Target, an IrrE N-terminal-like domain-containing protein from Microbacteriaceae: MGTYDPYEHAAQLGINVVHRPIRTANGFWYPDHNLIVIRSGMRAVHDRSALAHEIGHAVLGHRDDRPKHETQADRYAALHLIDDDDVARVCAWTQDSAKIAAELGVSGKLWRVWANVRRQQGGDLDQGVA

Starting minibinder: SKEELKSKIIEALGDPDALEESIAKYGEPDIEYLKVILENAKKGNLPFAYMLLFPGYGSESEKKEFEKFVKEKGIKDIREAFDLFIEEKKKAAQ

Structure prediction before any mutation:
């Protein structure tokens, strides 16, 4: 199992990634320009999460900001940033959702997104948390 | 270099003030961001170049809205168009 690196992924896709202080969002995907802009000054976990989210828009072919596209991009980010083996390891010793998210290095939101996706899939999840 | 990129951006925009105003408001961009601004300015995609200079004003939807505004109003001076667009956005938010 490998660690997902969204900067490496963006480079493989040929997508330009730049940073600037922006106030209205953590990032933007500009399909006509093959460009992702990420809010500068965020902690590394949030920076990775924002980039994975915007890559989700790019890979899924999103060209507008309708709400279902945001949900799909969050799902994409959660599934790529959170490793099933890491979840199994963390959930073996804690059931506290806040601790689980912290140990996985993601927001509580992305943890809940991941858990919801795995519950719907009915997959062999090695936990019964959220 | 950053200074070379800044000079080229000013030349490509035909606007001696916009970059310095952007720096005053948002700080100096890094080299990669300056390259993206310059690329768009040289291609003649000035509406997006201005939105990159002032990034607090633009999602993809707002970018498309501004591009439509420029076309529909027939405004030739893109800096003037940007200033008017931002004014209209502020009034609509009242």
């Amino acid at each position: 199992m490998g660690t997902y690196d969204p900067y490496e992924h963006a480079a493989q896709l040929g997508i330009n990634v730049v940073h600037r202080p922006i106030r209205t969002a953590n990032g933007f995907w500009y399909p006509d320009h093959n460009l992702i802009v990420i809010r500068s000054g965020m902690r590394a976990v949030h920076d990775r999460s924002a980039l994975a989210h915007e890559i989700g828009h790019a890979v899924l072919g999103h060209r507008d900001d309708r709400p279902k596209h945001e949900t799909q991009a969050d799902r994409y980010a959660a599934l790529h940033l959170i490793d099933d083996d890491d979840v199994a390891r963390v959930c073996a010793w804690t059931q506290d959702s806040a601790k689980i998210a912290a140990e996985l290095g993601v927001s509580g939101k992305l943890w809940r997104v991941w858990a919801n996706v795995r519950r719907q899939q009915g997959g062999d999840l090695d936990q019964g948390v959220a | 270099s950053k200074e070379e990129l800044k000079s080229k951006i000013i030349e490509a925009l035909g606007d001696p003030d916009a970059l310095e105003e952007s720096i005053a408001k948002y700080g100096e961009p890094d080299i990669e961001y300056l390259k993206v601004i310059l690329e768009n300015a040289k291609k003649g995609n000035l509406p997006f170049a201005y939105m990159l200079l002032f990034p607090g004003y633009g999602s993809e939807s707002e970018k498309k809205e501004f591009e439509k505004f420029v076309k529909e109003k027939g405004i030739k001076d893109i800096r003037e168009a940007f200033d008017l667009f931002i004014e209209e956005k502020k009034k609509a938010a009242q």

Every structure and effect described here is a computed prediction, not a measurement.

## Candidate 1

Problem: What does swapping Gly56 to Glu, in a binder loop, do to the starting design?

Solution: Computed binding goes up, and this candidate becomes the parent sequence. Both residues only graze target Thr24, so direct contact does not explain the gain. Binder Ser61 adds a backbone hydrogen bond to target Asp65, while bonds to target Arg20 and His33 are lost. Replacing a flexible glycine may steady the loop.

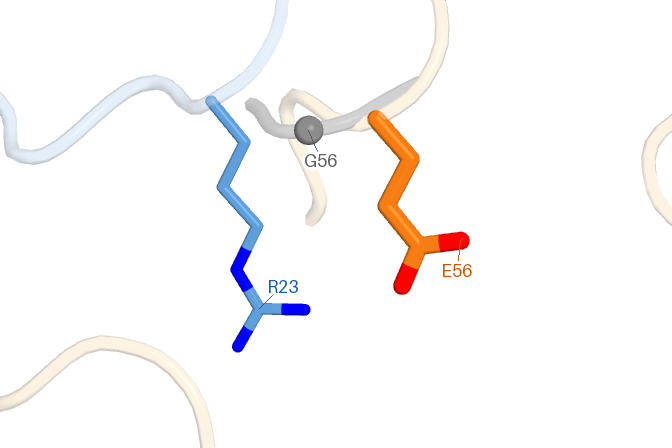
Gly56 to Glu beside target Arg23, with the old residue gray, the new one orange and the target blue. These views use one predicted model apiece and draw its polar contacts as dashes; the text counts only contacts that most of the models share.

## Candidate 2

Problem: How does Phe48 to Tyr, in the binder's fourth helix, fare?

Solution: Computed binding goes down sharply, so the parent sequence stays. Phenylalanine rests against target Tyr30, His33 and Leu35, whereas tyrosine keeps no lasting contact. Its added hydroxyl probably fits poorly in this largely nonpolar patch.

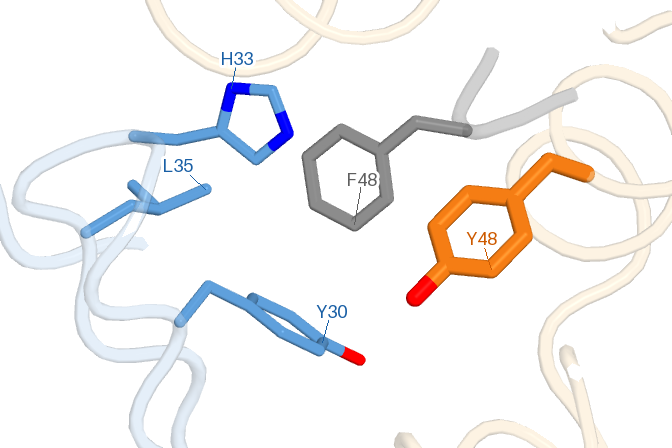
Phe48 to Tyr with target Tyr30, His33 and Leu35.

## Candidate 3

Problem: What follows from Lys25 to Trp in binder helix 2 and Lys64 to Gly in helix 5?

Solution: The pair lowers computed binding and is dropped. Trp25 removes a positive charge near target Arg23 and makes a backbone hydrogen bond with it, but Gly64 loses the lysine's bond to the backbone of target Arg63. Bonds to target Tyr30, His33 and Asp65 also go. Glycine may loosen the helix, though neither swap is tested alone.

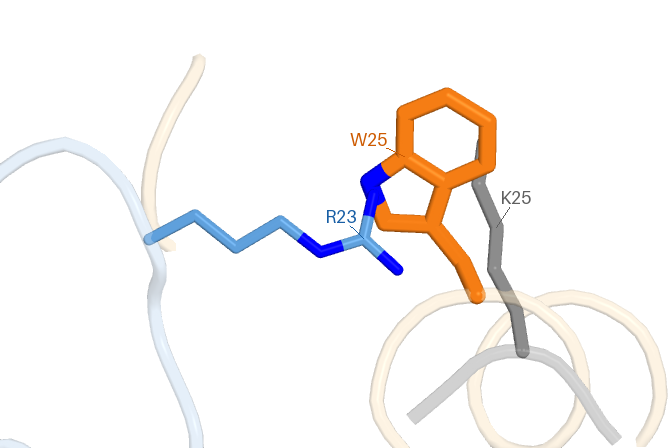
Lys25 to Trp next to target Arg23.

## Candidate 4

Problem: What if the binder takes Tyr26 to Gln in helix 2 and Ser59 to Leu in a loop?

Solution: Computed binding falls steeply, and neither swap is kept. Gln26 gives up the tyrosine's packing against target Arg23 and its backbone hydrogen bond to target Arg20. Leu59 still meets target Phe28 and adds Tyr30, but lacks the hydroxyl that bonds to target Asp65. Either loss could outweigh the new packing.

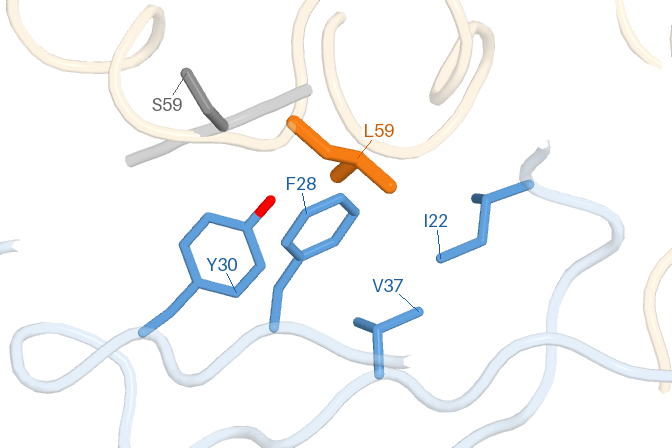
Ser59 to Leu among target Ile22, Phe28, Tyr30 and Val37, with the old binder laid onto the new pose.

## Candidate 5

Problem: What comes of Asn40 to Glu in binder helix 3?

Solution: A large drop in computed binding leaves the parent sequence in place. Both residues hydrogen-bond to target His33, and glutamate also packs against it, so the contacts do not explain the drop. One possibility is that a partly buried charge costs more than a neutral amide.

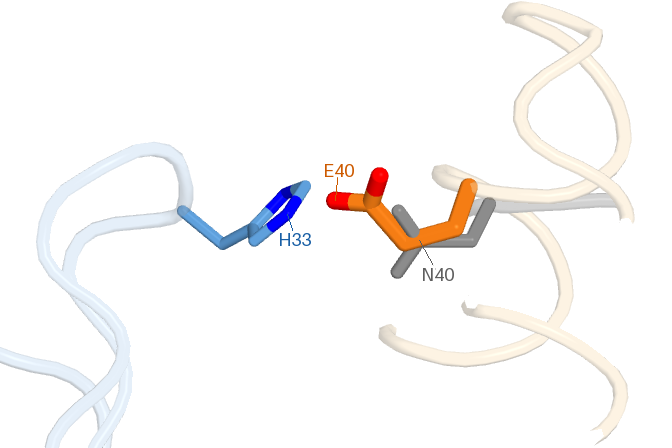
Asn40 to Glu beside target His33.

## Candidate 6

Problem: How do two binder loop swaps, Pro29 to Lys and Glu56 to Arg, turn out?

Solution: They send computed binding far down and are discarded. In the parent sequence, Pro29 lies against target Arg20 and Glu56 skims target Thr24. The candidate cannot be placed reliably, so its contacts are unknown. Added positive charge near target Arg20 and Arg23 may be unfavorable, as may losing proline's rigidity.

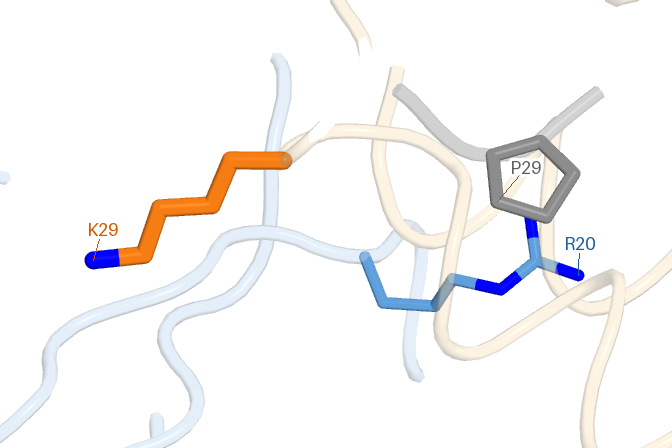
Pro29 to Lys near target Arg20, with the candidate laid onto the earlier design's pose.

## Candidate 7

Problem: What happens with Ser22 to Gly in binder helix 2 and Lys63 to Tyr in helix 5?

Solution: Computed binding goes down a long way, and the parent sequence stands. Gly22 loses the serine's hydrogen bond to target Arg20. Tyr63 keeps the packing against target Tyr30 and His33 and bonds to the latter, but forfeits the lysine's salt bridge with target Asp32. The two effects cannot be separated.

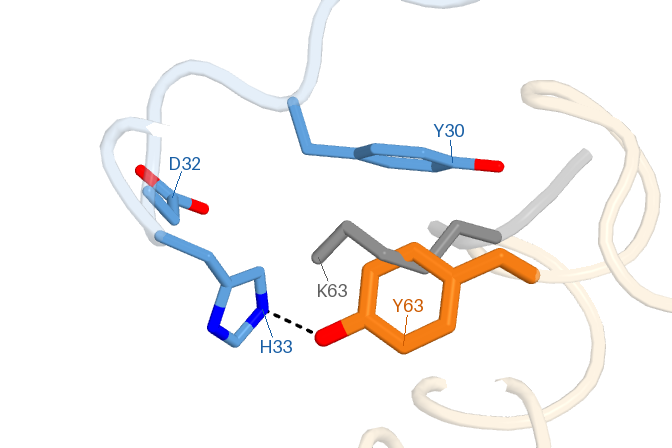
Lys63 to Tyr with target Tyr30, Asp32 and His33.

## Candidate 8

Problem: Where do Glu32 to Met in binder helix 3 and Glu56 to Ser in the loop lead?

Solution: Computed binding ends up much lower, so both are left behind. The glutamates only brush target Val18 and Thr24, respectively, yet the candidate has no trustworthy pose. Such faint contacts leave the result unexplained.

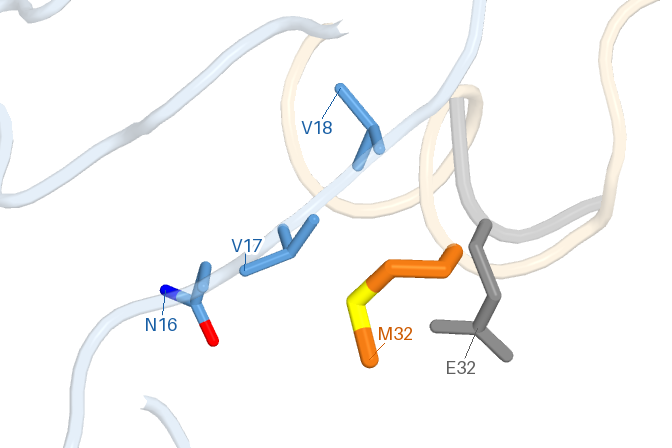
Glu32 to Met alongside target Asn16, Val17 and Val18.

## Candidate 9

Problem: What is the effect of Phe48 to Ser in binder helix 4?

Solution: Computed binding plunges, and Phe48 stays. The ring's packing against target Tyr30, His33 and Leu35 gives way to an uncertain pose. Small, polar serine presumably cannot fill the same space.

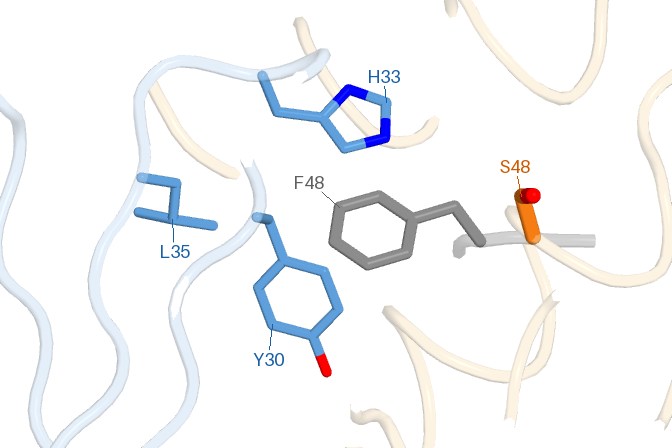
Phe48 to Ser with target Tyr30, His33 and Leu35.

## Candidate 10

Problem: How does the binder respond to Tyr33 to Trp in helix 3?

Solution: The swap takes computed binding sharply down and is not kept. Tyrosine lies across target strand residues Val18, Arg20 and Val37, while the tryptophan version finds no dependable placement. The larger ring may not fit this surface.

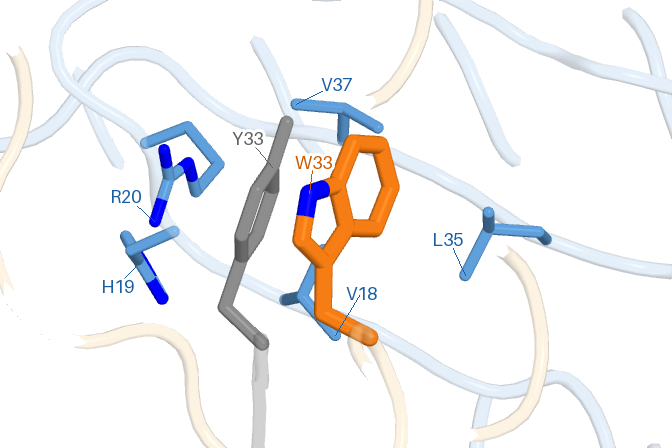
Tyr33 to Trp among target Val18, His19, Arg20, Leu35 and Val37.

## Candidate 11

Problem: What if binder Glu32 to Met is paired with the loop swap Pro55 to Leu?

Solution: Computed binding goes down, leaving the parent sequence unchanged. Met32 now packs against target Asn16 and Val18, and Leu55 extends the proline's contact with target Ile22 to Arg20 and Pro21. Elsewhere, a hydrogen bond to target Arg20 and a contact with target Leu35 disappear. Extra packing may not repay the loss of a proline that shapes the loop.

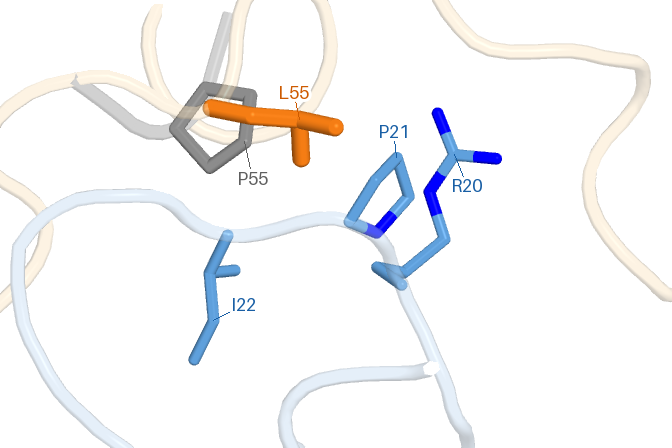
Pro55 to Leu beside target Arg20, Pro21 and Ile22.

## Candidate 12

Problem: What do Lys25 to Trp in binder helix 2 and Val36 to Ile in helix 3 do together?

Solution: Computed binding drops heavily, and neither carries forward. In the parent sequence, Lys25 sits near target Arg23 and Val36 touches target Leu35. The new pose is too uncertain to read. Isoleucine might crowd its site, but Trp25 appears in another losing candidate and could also contribute.

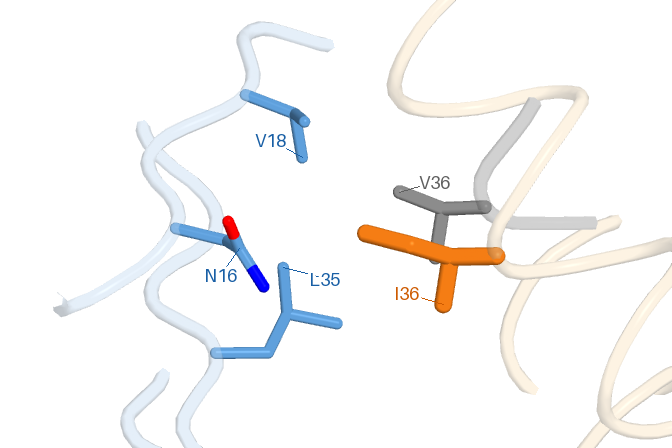
Val36 to Ile near target Asn16, Val18 and Leu35.

## Candidate 13

Problem: How do Phe48 to Ala and Leu52 to Tyr, both in binder helix 4, fare?

Solution: Computed binding goes far down, so the parent sequence remains. Ala48 loses the ring's hold on target Tyr30, His33 and Leu35. Tyr52 reaches target Tyr30, replacing leucine's faint contacts with target Arg20, Leu35 and Val37. A ring one helical turn away apparently cannot stand in for binder Phe48.

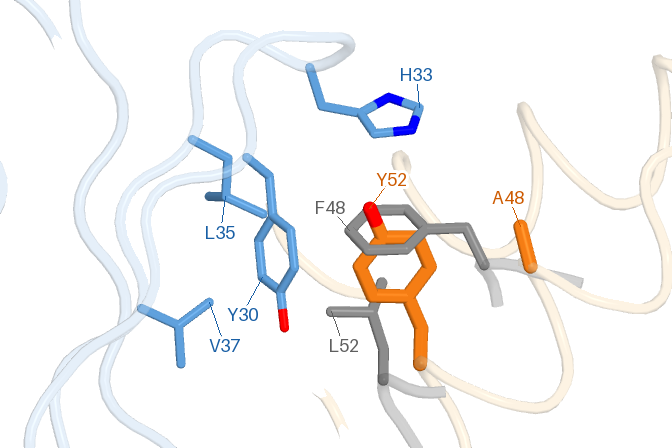
Leu52 to Tyr and Phe48 to Ala with target Tyr30, His33, Leu35 and Val37.

## Candidate 14

Problem: What results from Glu32 to Leu in binder helix 3 and Glu60 to Leu in helix 5?

Solution: Computed binding goes up, and both swaps join Glu56 in the parent sequence. Leu32 packs against target Asn16 and Val18, where glutamate only grazes the latter. Leu60 keeps the contact with target Pro31, adds target Tyr30 and Asp64, and removes a negative charge near target Asp32. Better packing and less repulsion are plausible causes, though neither swap can take sole credit.

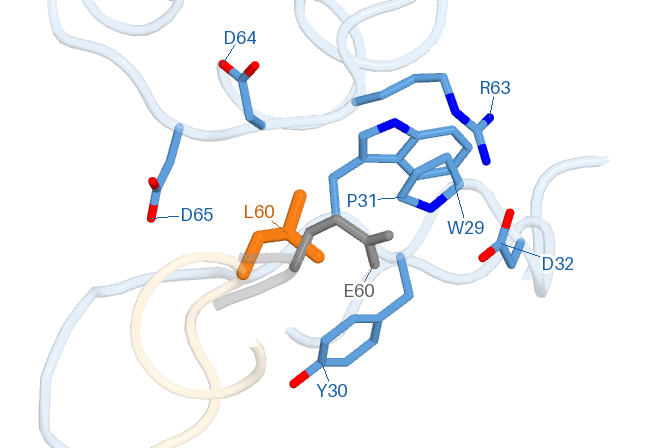
Glu60 to Leu among target residues including Tyr30, Pro31, Asp32 and Asp64.

## Candidate 15

Problem: What does Leu60 to Lys do in binder helix 5?

Solution: It brings computed binding down steeply, and Leu60 is retained. Lysine touches target Asp65 but abandons leucine's packing against target Tyr30, Pro31 and Asp64. Despite the nearby acids, nonpolar packing seems to suit this position better than positive charge.

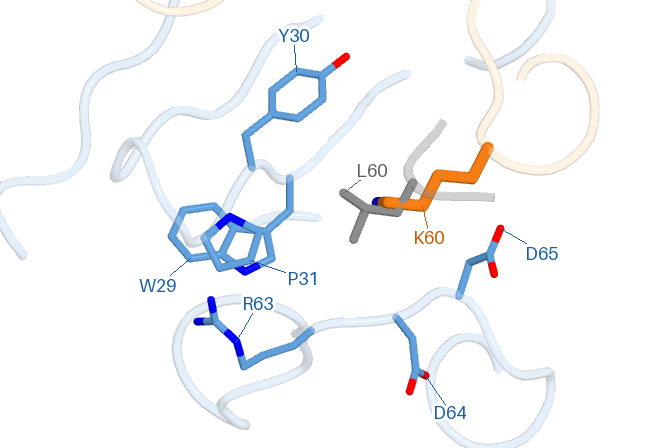
Leu60 to Lys among target residues including Tyr30, Pro31, Asp64 and Asp65.

## Candidate 16

Problem: How does Gly58 to Val, in the binder loop before helix 5, turn out?

Solution: Computed binding is far lower, so glycine stays. Valine preserves the backbone hydrogen bond to target Tyr30 and adds packing against target Phe28, so the contacts offer no explanation. The loop may need backbone angles that glycine adopts more easily.

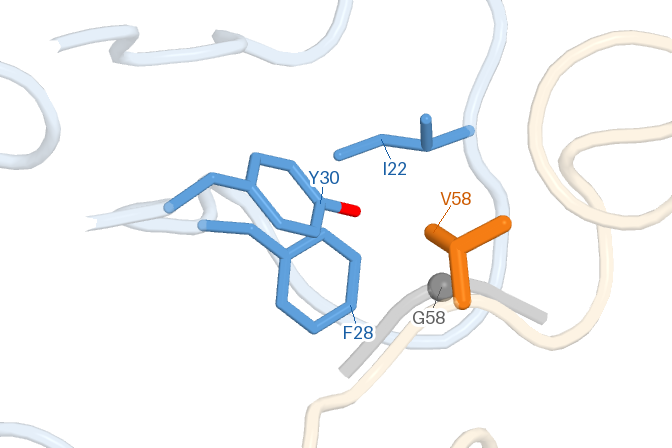
Gly58 to Val near target Ile22, Phe28 and Tyr30.

## Candidate 17

Problem: What follows from Leu60 to Gln and Glu62 to Ser in binder helix 5?

Solution: Computed binding goes down greatly, and both are set aside. Gln60 merely brushes target Tyr30 in place of leucine's broader packing, and Ser62 loses the glutamate's hydrogen bond and packing with target Thr24. Backbone hydrogen bonds to target Arg20 and Tyr30 also vanish. Either swap could be responsible.

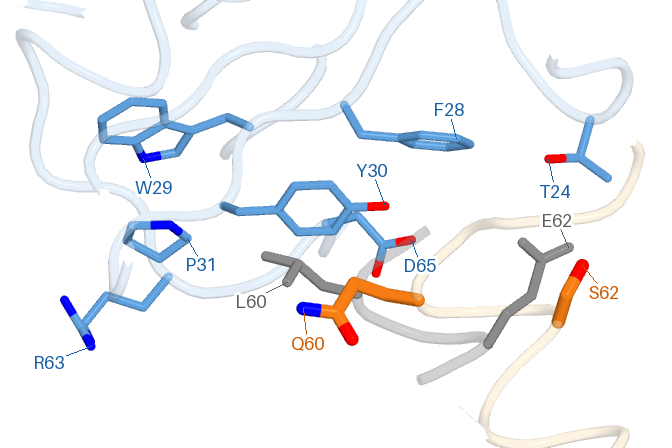
Leu60 to Gln and Glu62 to Ser with target residues including Thr24, Tyr30 and Pro31.

## What the predictions favor

The best design is candidate 14, carrying Glu32 to Leu, Gly56 to Glu and Glu60 to Leu. Its computed binding is far above that of the start, and its interface is predicted with confidence.

Final sequence: SKEELKSKIIEALGDPDALEESIAKYGEPDILYLKVILENAKKGNLPFAYMLLFPEYGSLSEKKEFEKFVKEKGIKDIREAFDLFIEEKKKAAQ

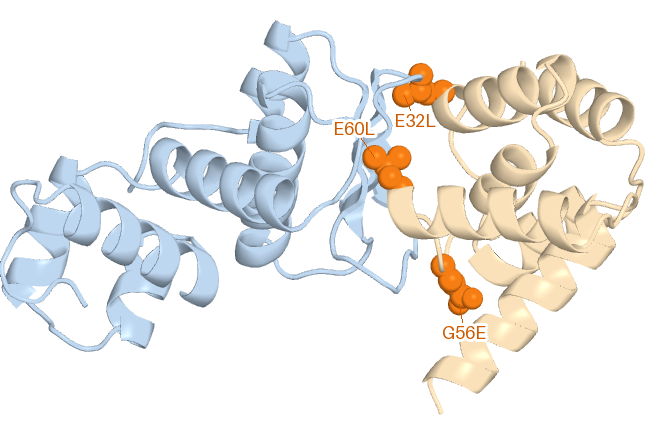
The final complex, with the target pale blue, the binder pale orange and the side chains that differ from the start as orange spheres.

The predictions favor closely fitted, largely nonpolar side chains over the target's strands and their edges. Binder Phe48 meets target Tyr30 and His33, binder Tyr33 covers target Val18 and Arg20, and binder Leu60 lies against target Tyr30, Pro31 and Asp64. Single swaps support all three, along with neutral Asn40, which bonds to target His33. Binder Leu32, Val36, Pro29 and Pro55 add packing, though their evidence comes only from paired swaps.

Backbone hydrogen bonds complete the modelled interface, linking binder Gly27 to target Arg20, binder Glu56 to target Arg23 and Thr24, binder Gly58 to target Tyr30, and binder Ser61 to target Asp65. Glutamate is favored over glycine at binder position 56, while position 58 does better with glycine than valine.

On the binder, the predictions argue against a smaller or hydroxyl-bearing residue at 48, a larger ring at 33, an acid at 40 and lysine at 60. They also caution against adding bulk just to gain contacts, since several candidates pack more extensively while computed binding goes down.